Reading the interface between a minibinder and GreA

The binder covers a mixed stretch of helices, strands and loops on GreA, a transcription elongation factor, here from Mycoplasmatota. The surface offers both hydrophobic and charged side chains, and the 65-residue binder lays two helices across it. Every structure and outcome here is a computational estimate, and none has been measured.

Target sequence: MAKKKQLFEITKEGLQKLVDELDQLKDVKRPEVVKQLQEARAQGDLSENADYDSARDAQARMEARIKEIENILENHKIIRVVSSDDKVNIGKTVKIRFVEKDKTAIYRLVGTIEANPALNLISIDSPVGKAILGLEVKETTPVRLENGKSFHVEILEIS

Starting binder: NITEARISILRTLIQNYQDVAERMRAEIASSGIDDDDREFLILPLGLNIADIRQLKRLLAEAQAQ

At the start, binder helix 1 runs past target Phe8, Glu68, Ile72, Ile113 and Pro117. Helix 2 covers a hydrophobic patch of target Phe98, Val128, Leu145 and Phe151, with salt bridges to Lys101 and Glu146 on either side. Each mutant is built from, and compared with, the best design so far, which I call the incumbent.

The first mutant changes leucine 47 to isoleucine and alanine 50 to serine, and predicted binding goes up. Both sit in helix 2. Ile47 touches the same hydrophobic patch as the leucine, with its branch closer to the backbone. Ala50 only grazes the target, whereas Ser50 rests on target Leu145 and hydrogen bonds to the Glu146 backbone. Binder Phe40 also picks up target Lys101. Either change could be responsible, and both go into the new incumbent.

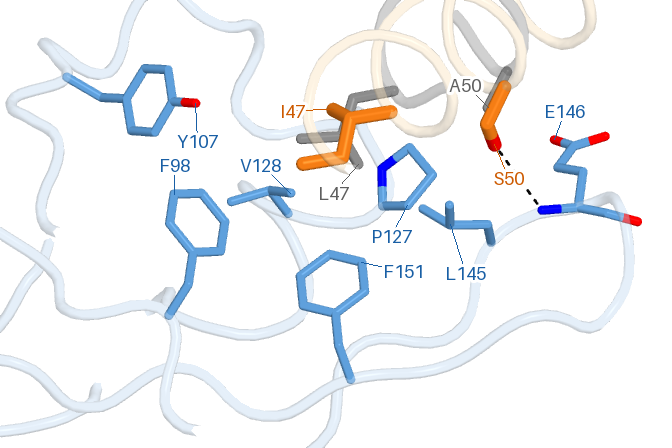
Leucine 47 to isoleucine and alanine 50 to serine near target Phe98, Leu145 and Glu146, with old side chains gray, new ones orange and target residues blue. Here and below, any dashes link polar atoms that lie close in one sampled model; the description keeps to bonds found in a majority of the models.

Our model suggests that changing asparagine 1 to alanine and glutamine 65 to lysine hinders recognition of the target. These are the binder's two ends. Position 1 brushes target Asn71 either way, position 65 loses a faint touch on target Gln6, and binder Phe40 leaves target Lys101. Such small differences do not clearly explain the drop. The incumbent stays.

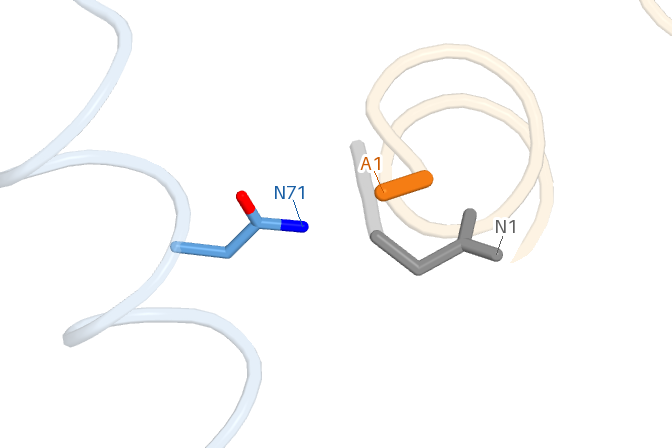
Asparagine 1 to alanine beside target Asn71.

Should the binder have arginine 6 changed to valine and isoleucine 47 to phenylalanine, its predicted affinity falls sharply. In the incumbent, Arg6 in helix 1 lies against target Phe8 and Ile47 occupies the hydrophobic patch. The mutant cannot be placed reliably on the target. A ring may be too bulky for the patch, but losing the arginine could equally be the cause.

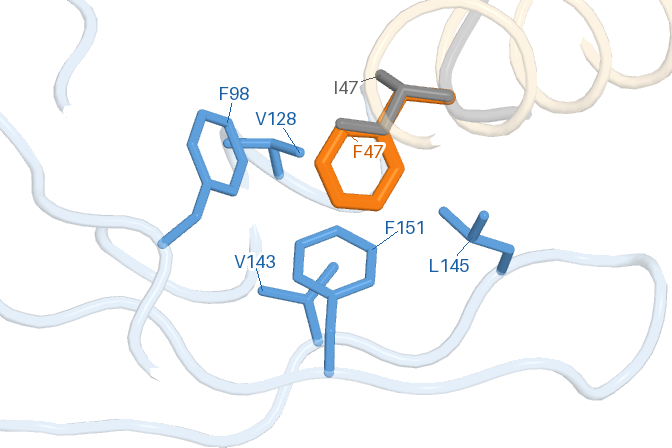
Isoleucine 47 to phenylalanine, laid onto the earlier pose, among target Phe98, Val128, Leu145 and Phe151.

With glutamine 54 to isoleucine alone, computed binding improves. This helix 2 glutamine hydrogen bonds to the backbone of target Asp125, while the isoleucine lies against target Pro127 and Glu146. Binder Glu39 also loses some packing on target Lys101. Covering a proline ring with a nonpolar side chain is apparently worth more here than the hydrogen bond, which water can replace. Ile54 joins the incumbent.

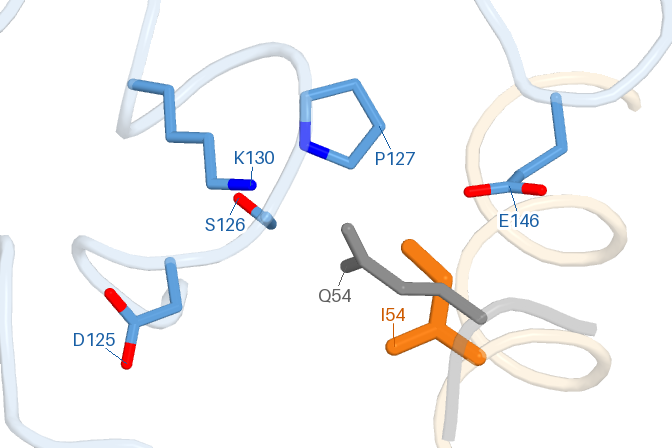
Glutamine 54 to isoleucine near target Asp125, Pro127 and Glu146.

The model suggests that glycine 32 to aspartate with glutamate 61 to alanine leaves recognition about the same. Position 32 is in the loop between the binder's helices, and 61 is late in helix 2. Neither holds a lasting target contact before or after, which fits the result. Neither change is kept.

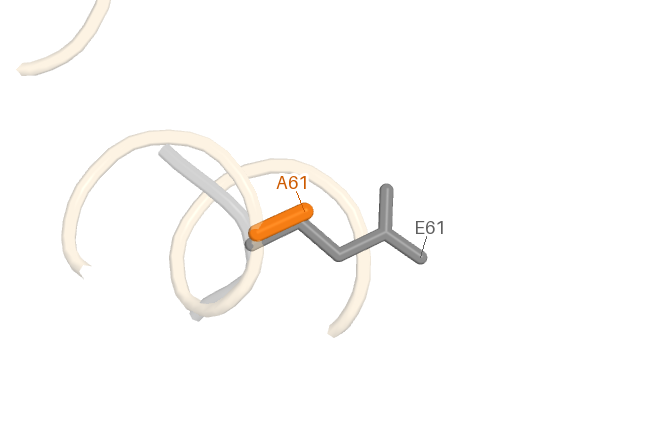
Glutamate 61 to alanine, with the old binder laid onto the new pose and no target residue close enough to draw.

Change aspartate 51 to methionine, and expected affinity holds steady. The aspartate in helix 2 skims target Ser126 and Pro127, and the methionine makes firmer contact with Ser126. Binder Arg6 gains target Gln6, but binder Ile47 loses target Leu145. The gains and the loss may cancel, and Asp51 stays.

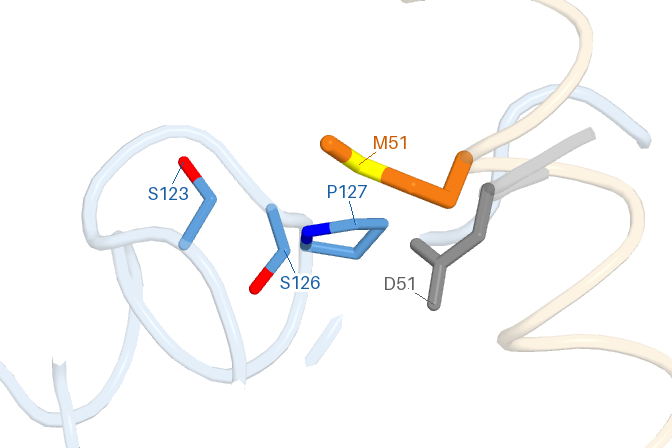
Aspartate 51 to methionine beside target Ser126 and Pro127.

Arginine 6 to glycine with isoleucine 47 to leucine sends predicted binding far down. No dependable bound arrangement emerges. Glycine removes the side chain that covers target Phe8 and tends to destabilize helices, while leucine alters the shape presented to the hydrophobic patch. This mutant cannot separate the two effects.

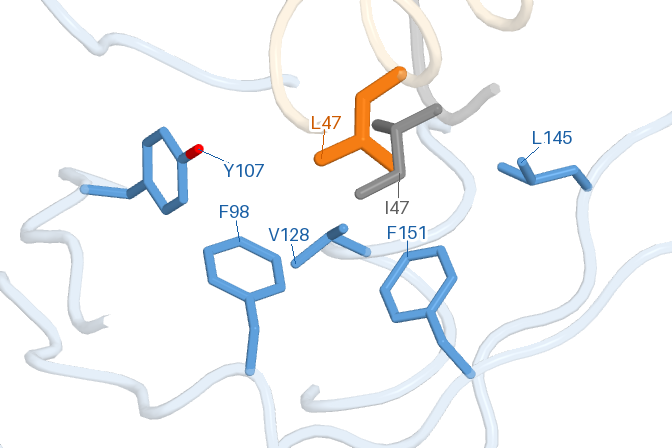
Isoleucine 47 to leucine among target Phe98, Val128, Leu145 and Phe151.

According to the model, arginine 6 to valine with arginine 57 to methionine badly hinders recognition. Val6 still touches target Phe8, but Met57 in helix 2 loses the salt bridge to target Glu146 and finds no replacement. Binder Glu39 regains packing on target Lys101. The lost charge pair is a plausible cause, although this is also another poor result without Arg6.

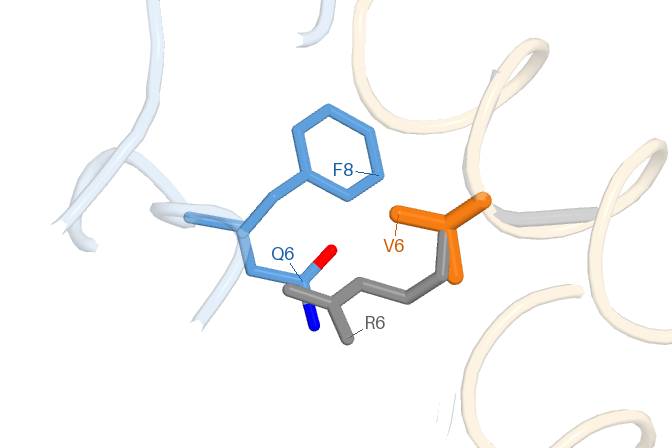
Arginine 6 to valine near target Gln6 and Phe8, with the old binder laid onto the new pose.

If the only change is aspartate 51 to leucine, predicted affinity drops steeply. The light contact with target Ser126 and Pro127 gives way to a complex the model cannot place with confidence. Since methionine is tolerated, hydrophobicity alone is an unlikely explanation. Perhaps branched leucine fits poorly where a flexible, unbranched chain can adapt.

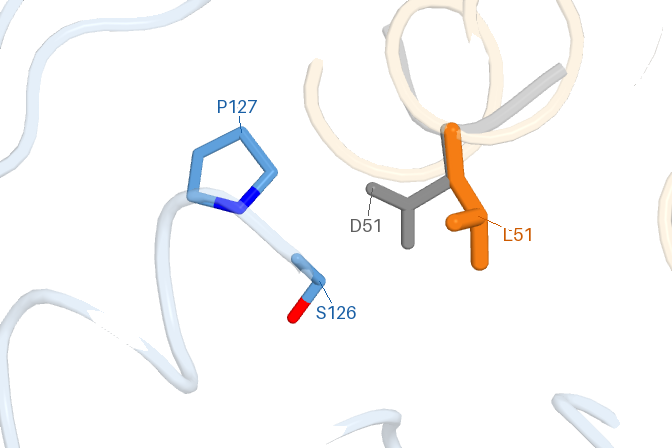
Aspartate 51 to leucine, laid onto the earlier pose, beside target Ser126 and Pro127.

Aspartate 51 to glutamine with arginine 57 to lysine brings computed binding down. Gln51 settles against target Ser126, and Lys57 keeps the salt bridge to target Glu146. Binder Arg6, Ile9 and Arg53 even add contacts with target Gln6, Glu68 and Glu146, respectively. The contacts do not account for the decline, and more of them need not mean a better design.

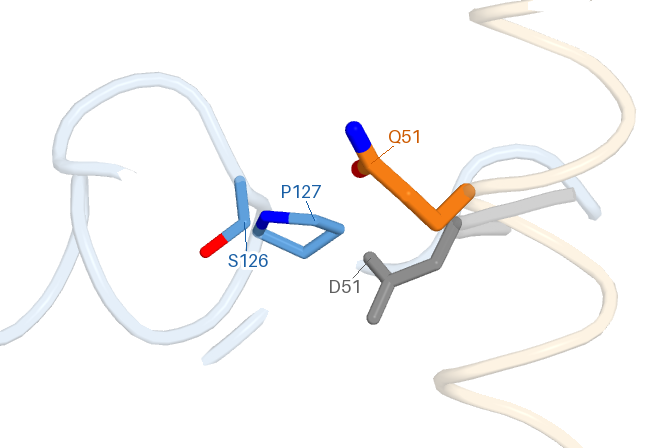
Aspartate 51 to glutamine next to target Ser126 and Pro127.

Our model suggests that leucine 13 to glutamine with glutamate 39 to tyrosine greatly impairs recognition. Leu13 in helix 1 lightly touches target Thr112, Ile113 and Ala115, whereas Gln13 hydrogen bonds to the Thr112 and Ala115 backbones and packs against Ile113. In helix 2, Tyr39 touches target Lys101 but cannot keep the salt bridge. Binder Tyr17 also loses target Ala115, and binder Phe40 loses target Phe98. The new hydrogen bonds seem a poor trade for the charge pair and packing.

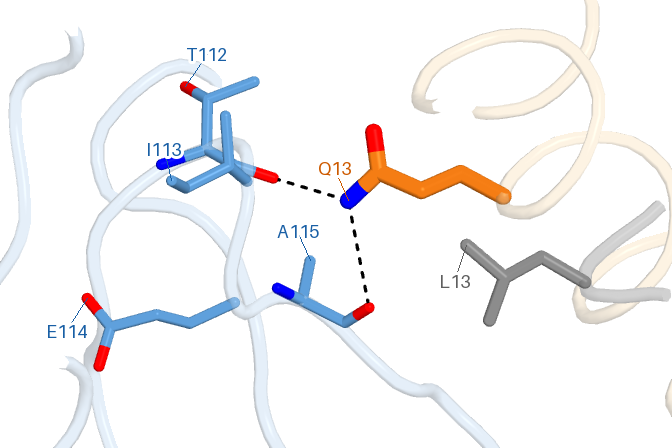
Leucine 13 to glutamine near target Thr112, Ile113 and Ala115.

Should isoleucine 2 go to methionine and aspartate 37 to tyrosine, expected affinity barely moves. Position 2, at the start of helix 1, shifts from target Phe8 to Gln6 and Asn75. Position 37, early in helix 2, gives up its salt bridge to target Lys103. That bridge may be dispensable, unless the methionine compensates. The incumbent stands.

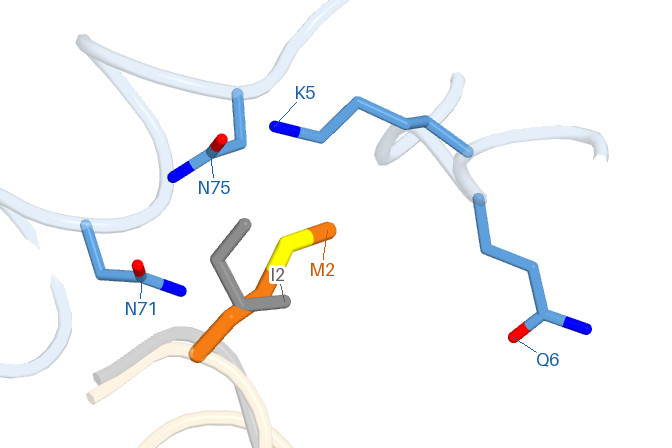
Isoleucine 2 to methionine near target Gln6 and Asn75, with the old binder laid onto the new pose.

With arginine 6 to lysine and phenylalanine 40 to leucine, predicted binding is down. Lys6 retains target Phe8 and adds a hydrogen bond to target Gln6. Phe40 in helix 2 spans target Phe98, Lys101 and Lys103, but the smaller leucine reaches only Lys103. The lost aromatic coverage is a reasonable suspect, though the lysine may contribute.

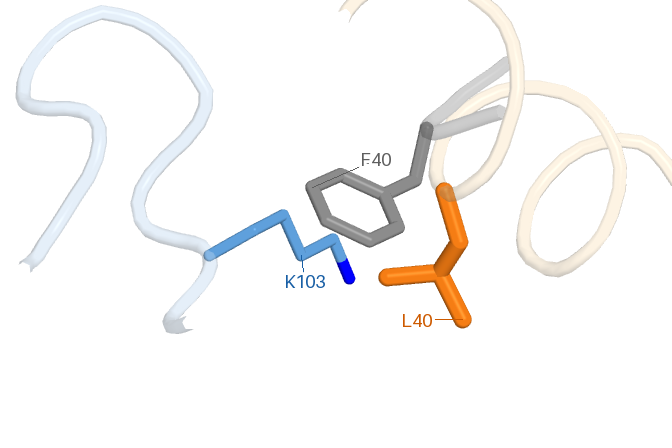
Phenylalanine 40 to leucine beside target Lys103, with the old binder laid onto the new pose.

The model indicates that isoleucine 2 to phenylalanine with isoleucine 9 to lysine severely hinders recognition. Phe2 extends its contact from target Phe8 to Gln6 and Leu7. Lys9, in helix 1, still touches target Ile113 and forms backbone-involving hydrogen bonds with it and Glu68, but brings a positive charge near target Arg65. Repulsion and a charge in a hydrophobic site could explain the loss, though neither change is tested alone.

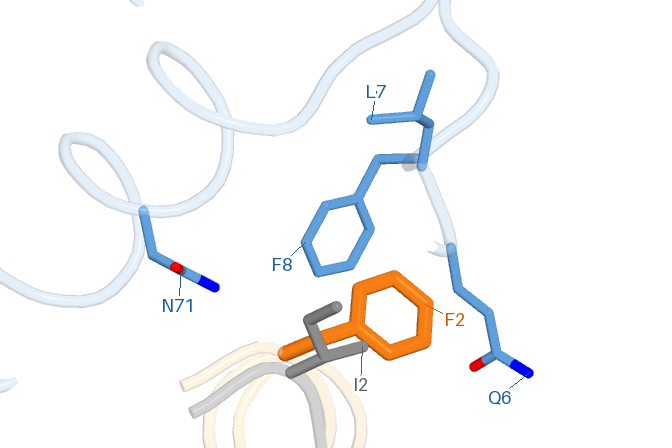
Isoleucine 2 to phenylalanine near target Gln6, Leu7 and Phe8, with the old binder laid onto the new pose.

Combine isoleucine 47 to leucine with glutamate 61 to alanine, and predicted affinity falls a long way. Leu47 touches the same four patch residues, but binder Ser50 no longer rests on target Leu145. Ala61 remains away from the target and appeared earlier in a neutral mutant, so suspicion falls on the leucine. The patch seems sensitive to exact shape, even between isomers.

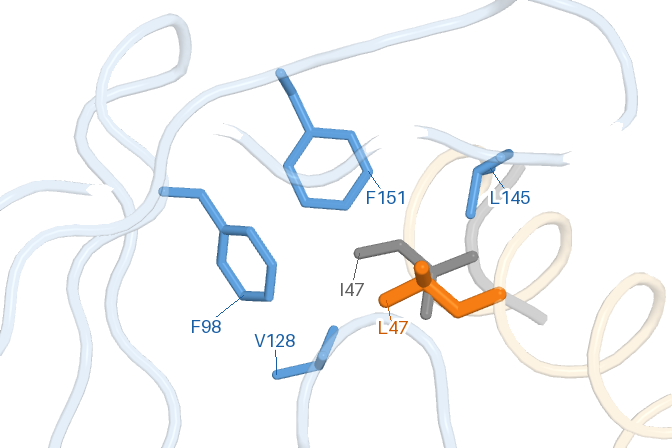
Isoleucine 47 to leucine against target Phe98, Val128, Leu145 and Phe151.

Threonine 12 to arginine with proline 44 to glutamine takes computed binding up. Neither original residue has a stable target contact. Arg12 in helix 1 forms a salt bridge with target Glu68 and lies against target Arg65, despite their like charges. Gln44 hydrogen bonds to target Tyr107, and removing a proline may also steady helix 2. Credit cannot be divided, and both changes enter the incumbent.

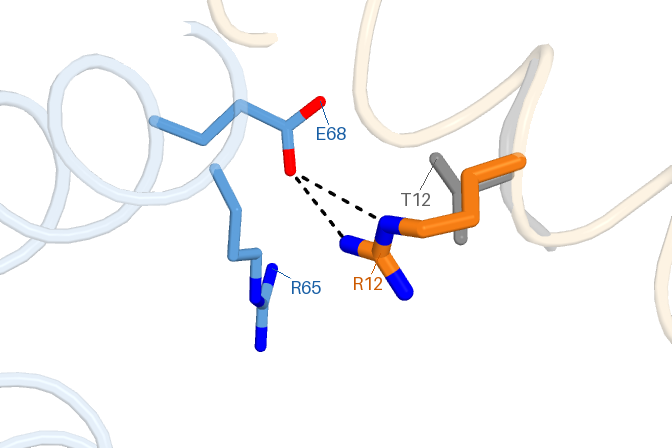
Threonine 12 to arginine near target Arg65 and Glu68, with the old binder laid onto the new pose.

Our model suggests that leucine 58 to tyrosine with alanine 62 to valine has little effect on recognition. Position 58 trades a glancing touch on target Thr112 for one on Asp125, and position 62 stays clear of the target. Extra bulk at this end of helix 2 seems to find little to grip, and neither change is retained.

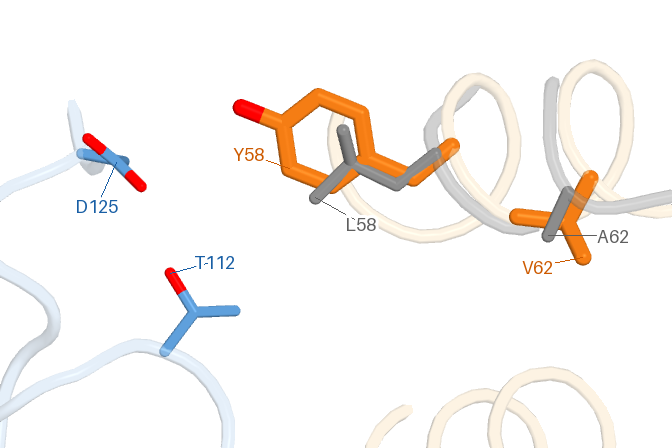
Leucine 58 to tyrosine and alanine 62 to valine, with target Thr112 and Asp125.

Should the binder carry glutamate 27 to lysine and aspartate 51 to methionine, its predicted affinity stays level. The charge reversal in helix 1 lies outside the interface, and Met51 again meets target Ser126. Binder Leu13 gains target Thr112 while binder Tyr17 loses target Ala115. This agrees with the earlier methionine result, and the incumbent is unchanged.

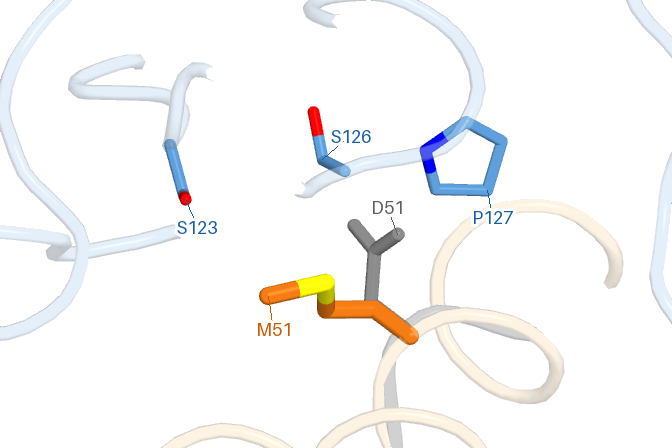
Aspartate 51 to methionine near target Ser123, Ser126 and Pro127.

The best design overall carries threonine 12 to arginine, proline 44 to glutamine, leucine 47 to isoleucine, alanine 50 to serine and glutamine 54 to isoleucine. Its predicted binding is far better than that of the start, and its interface is modelled with confidence.

Final binder: NITEARISILRRLIQNYQDVAERMRAEIASSGIDDDDREFLILQLGINISDIRILKRLLAEAQAQ

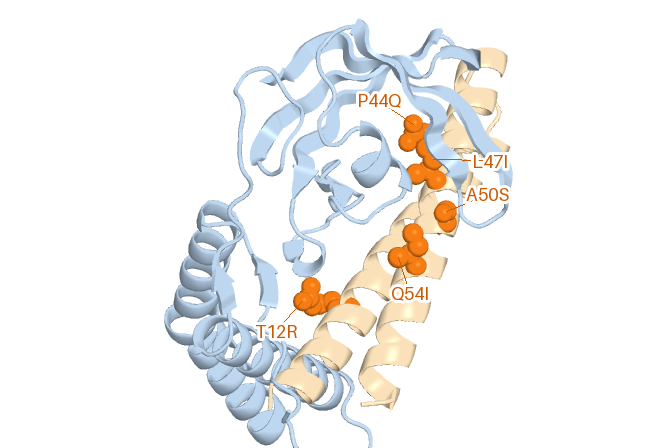
The whole final complex, with the target pale blue, the binder pale orange and side chains that differ from the start as orange spheres.

For this target, the predictions favor closely fitted hydrophobic side chains on binder helix 2: aromatic Phe40 and aliphatic Leu43 over target Phe98, isoleucine at 47 in the patch, and nonpolar Ile54 on target Pro127. Around these, the favored design has small, polar Ser50 for the target Glu146 backbone, Gln44 for target Tyr107, acidic Glu39 for target Lys101 and basic Arg57 for target Glu146. On helix 1, it keeps Arg6 against target Phe8, nonpolar Ile9 against target Ile113, Tyr17 and Val20 over target Pro117, and long, basic Arg12 reaching target Glu68.

The clearest thing the predictions advise against is leucine at binder position 51, followed by leucine at 47. From paired changes only, they also discourage replacing Arg6, phenylalanine at 47, lysine at 9, shrinking Phe40 and giving up the salt bridges at 39 and 57. The changes tried at binder positions 27, 32, 58, 61 and 62 offer no predicted gain.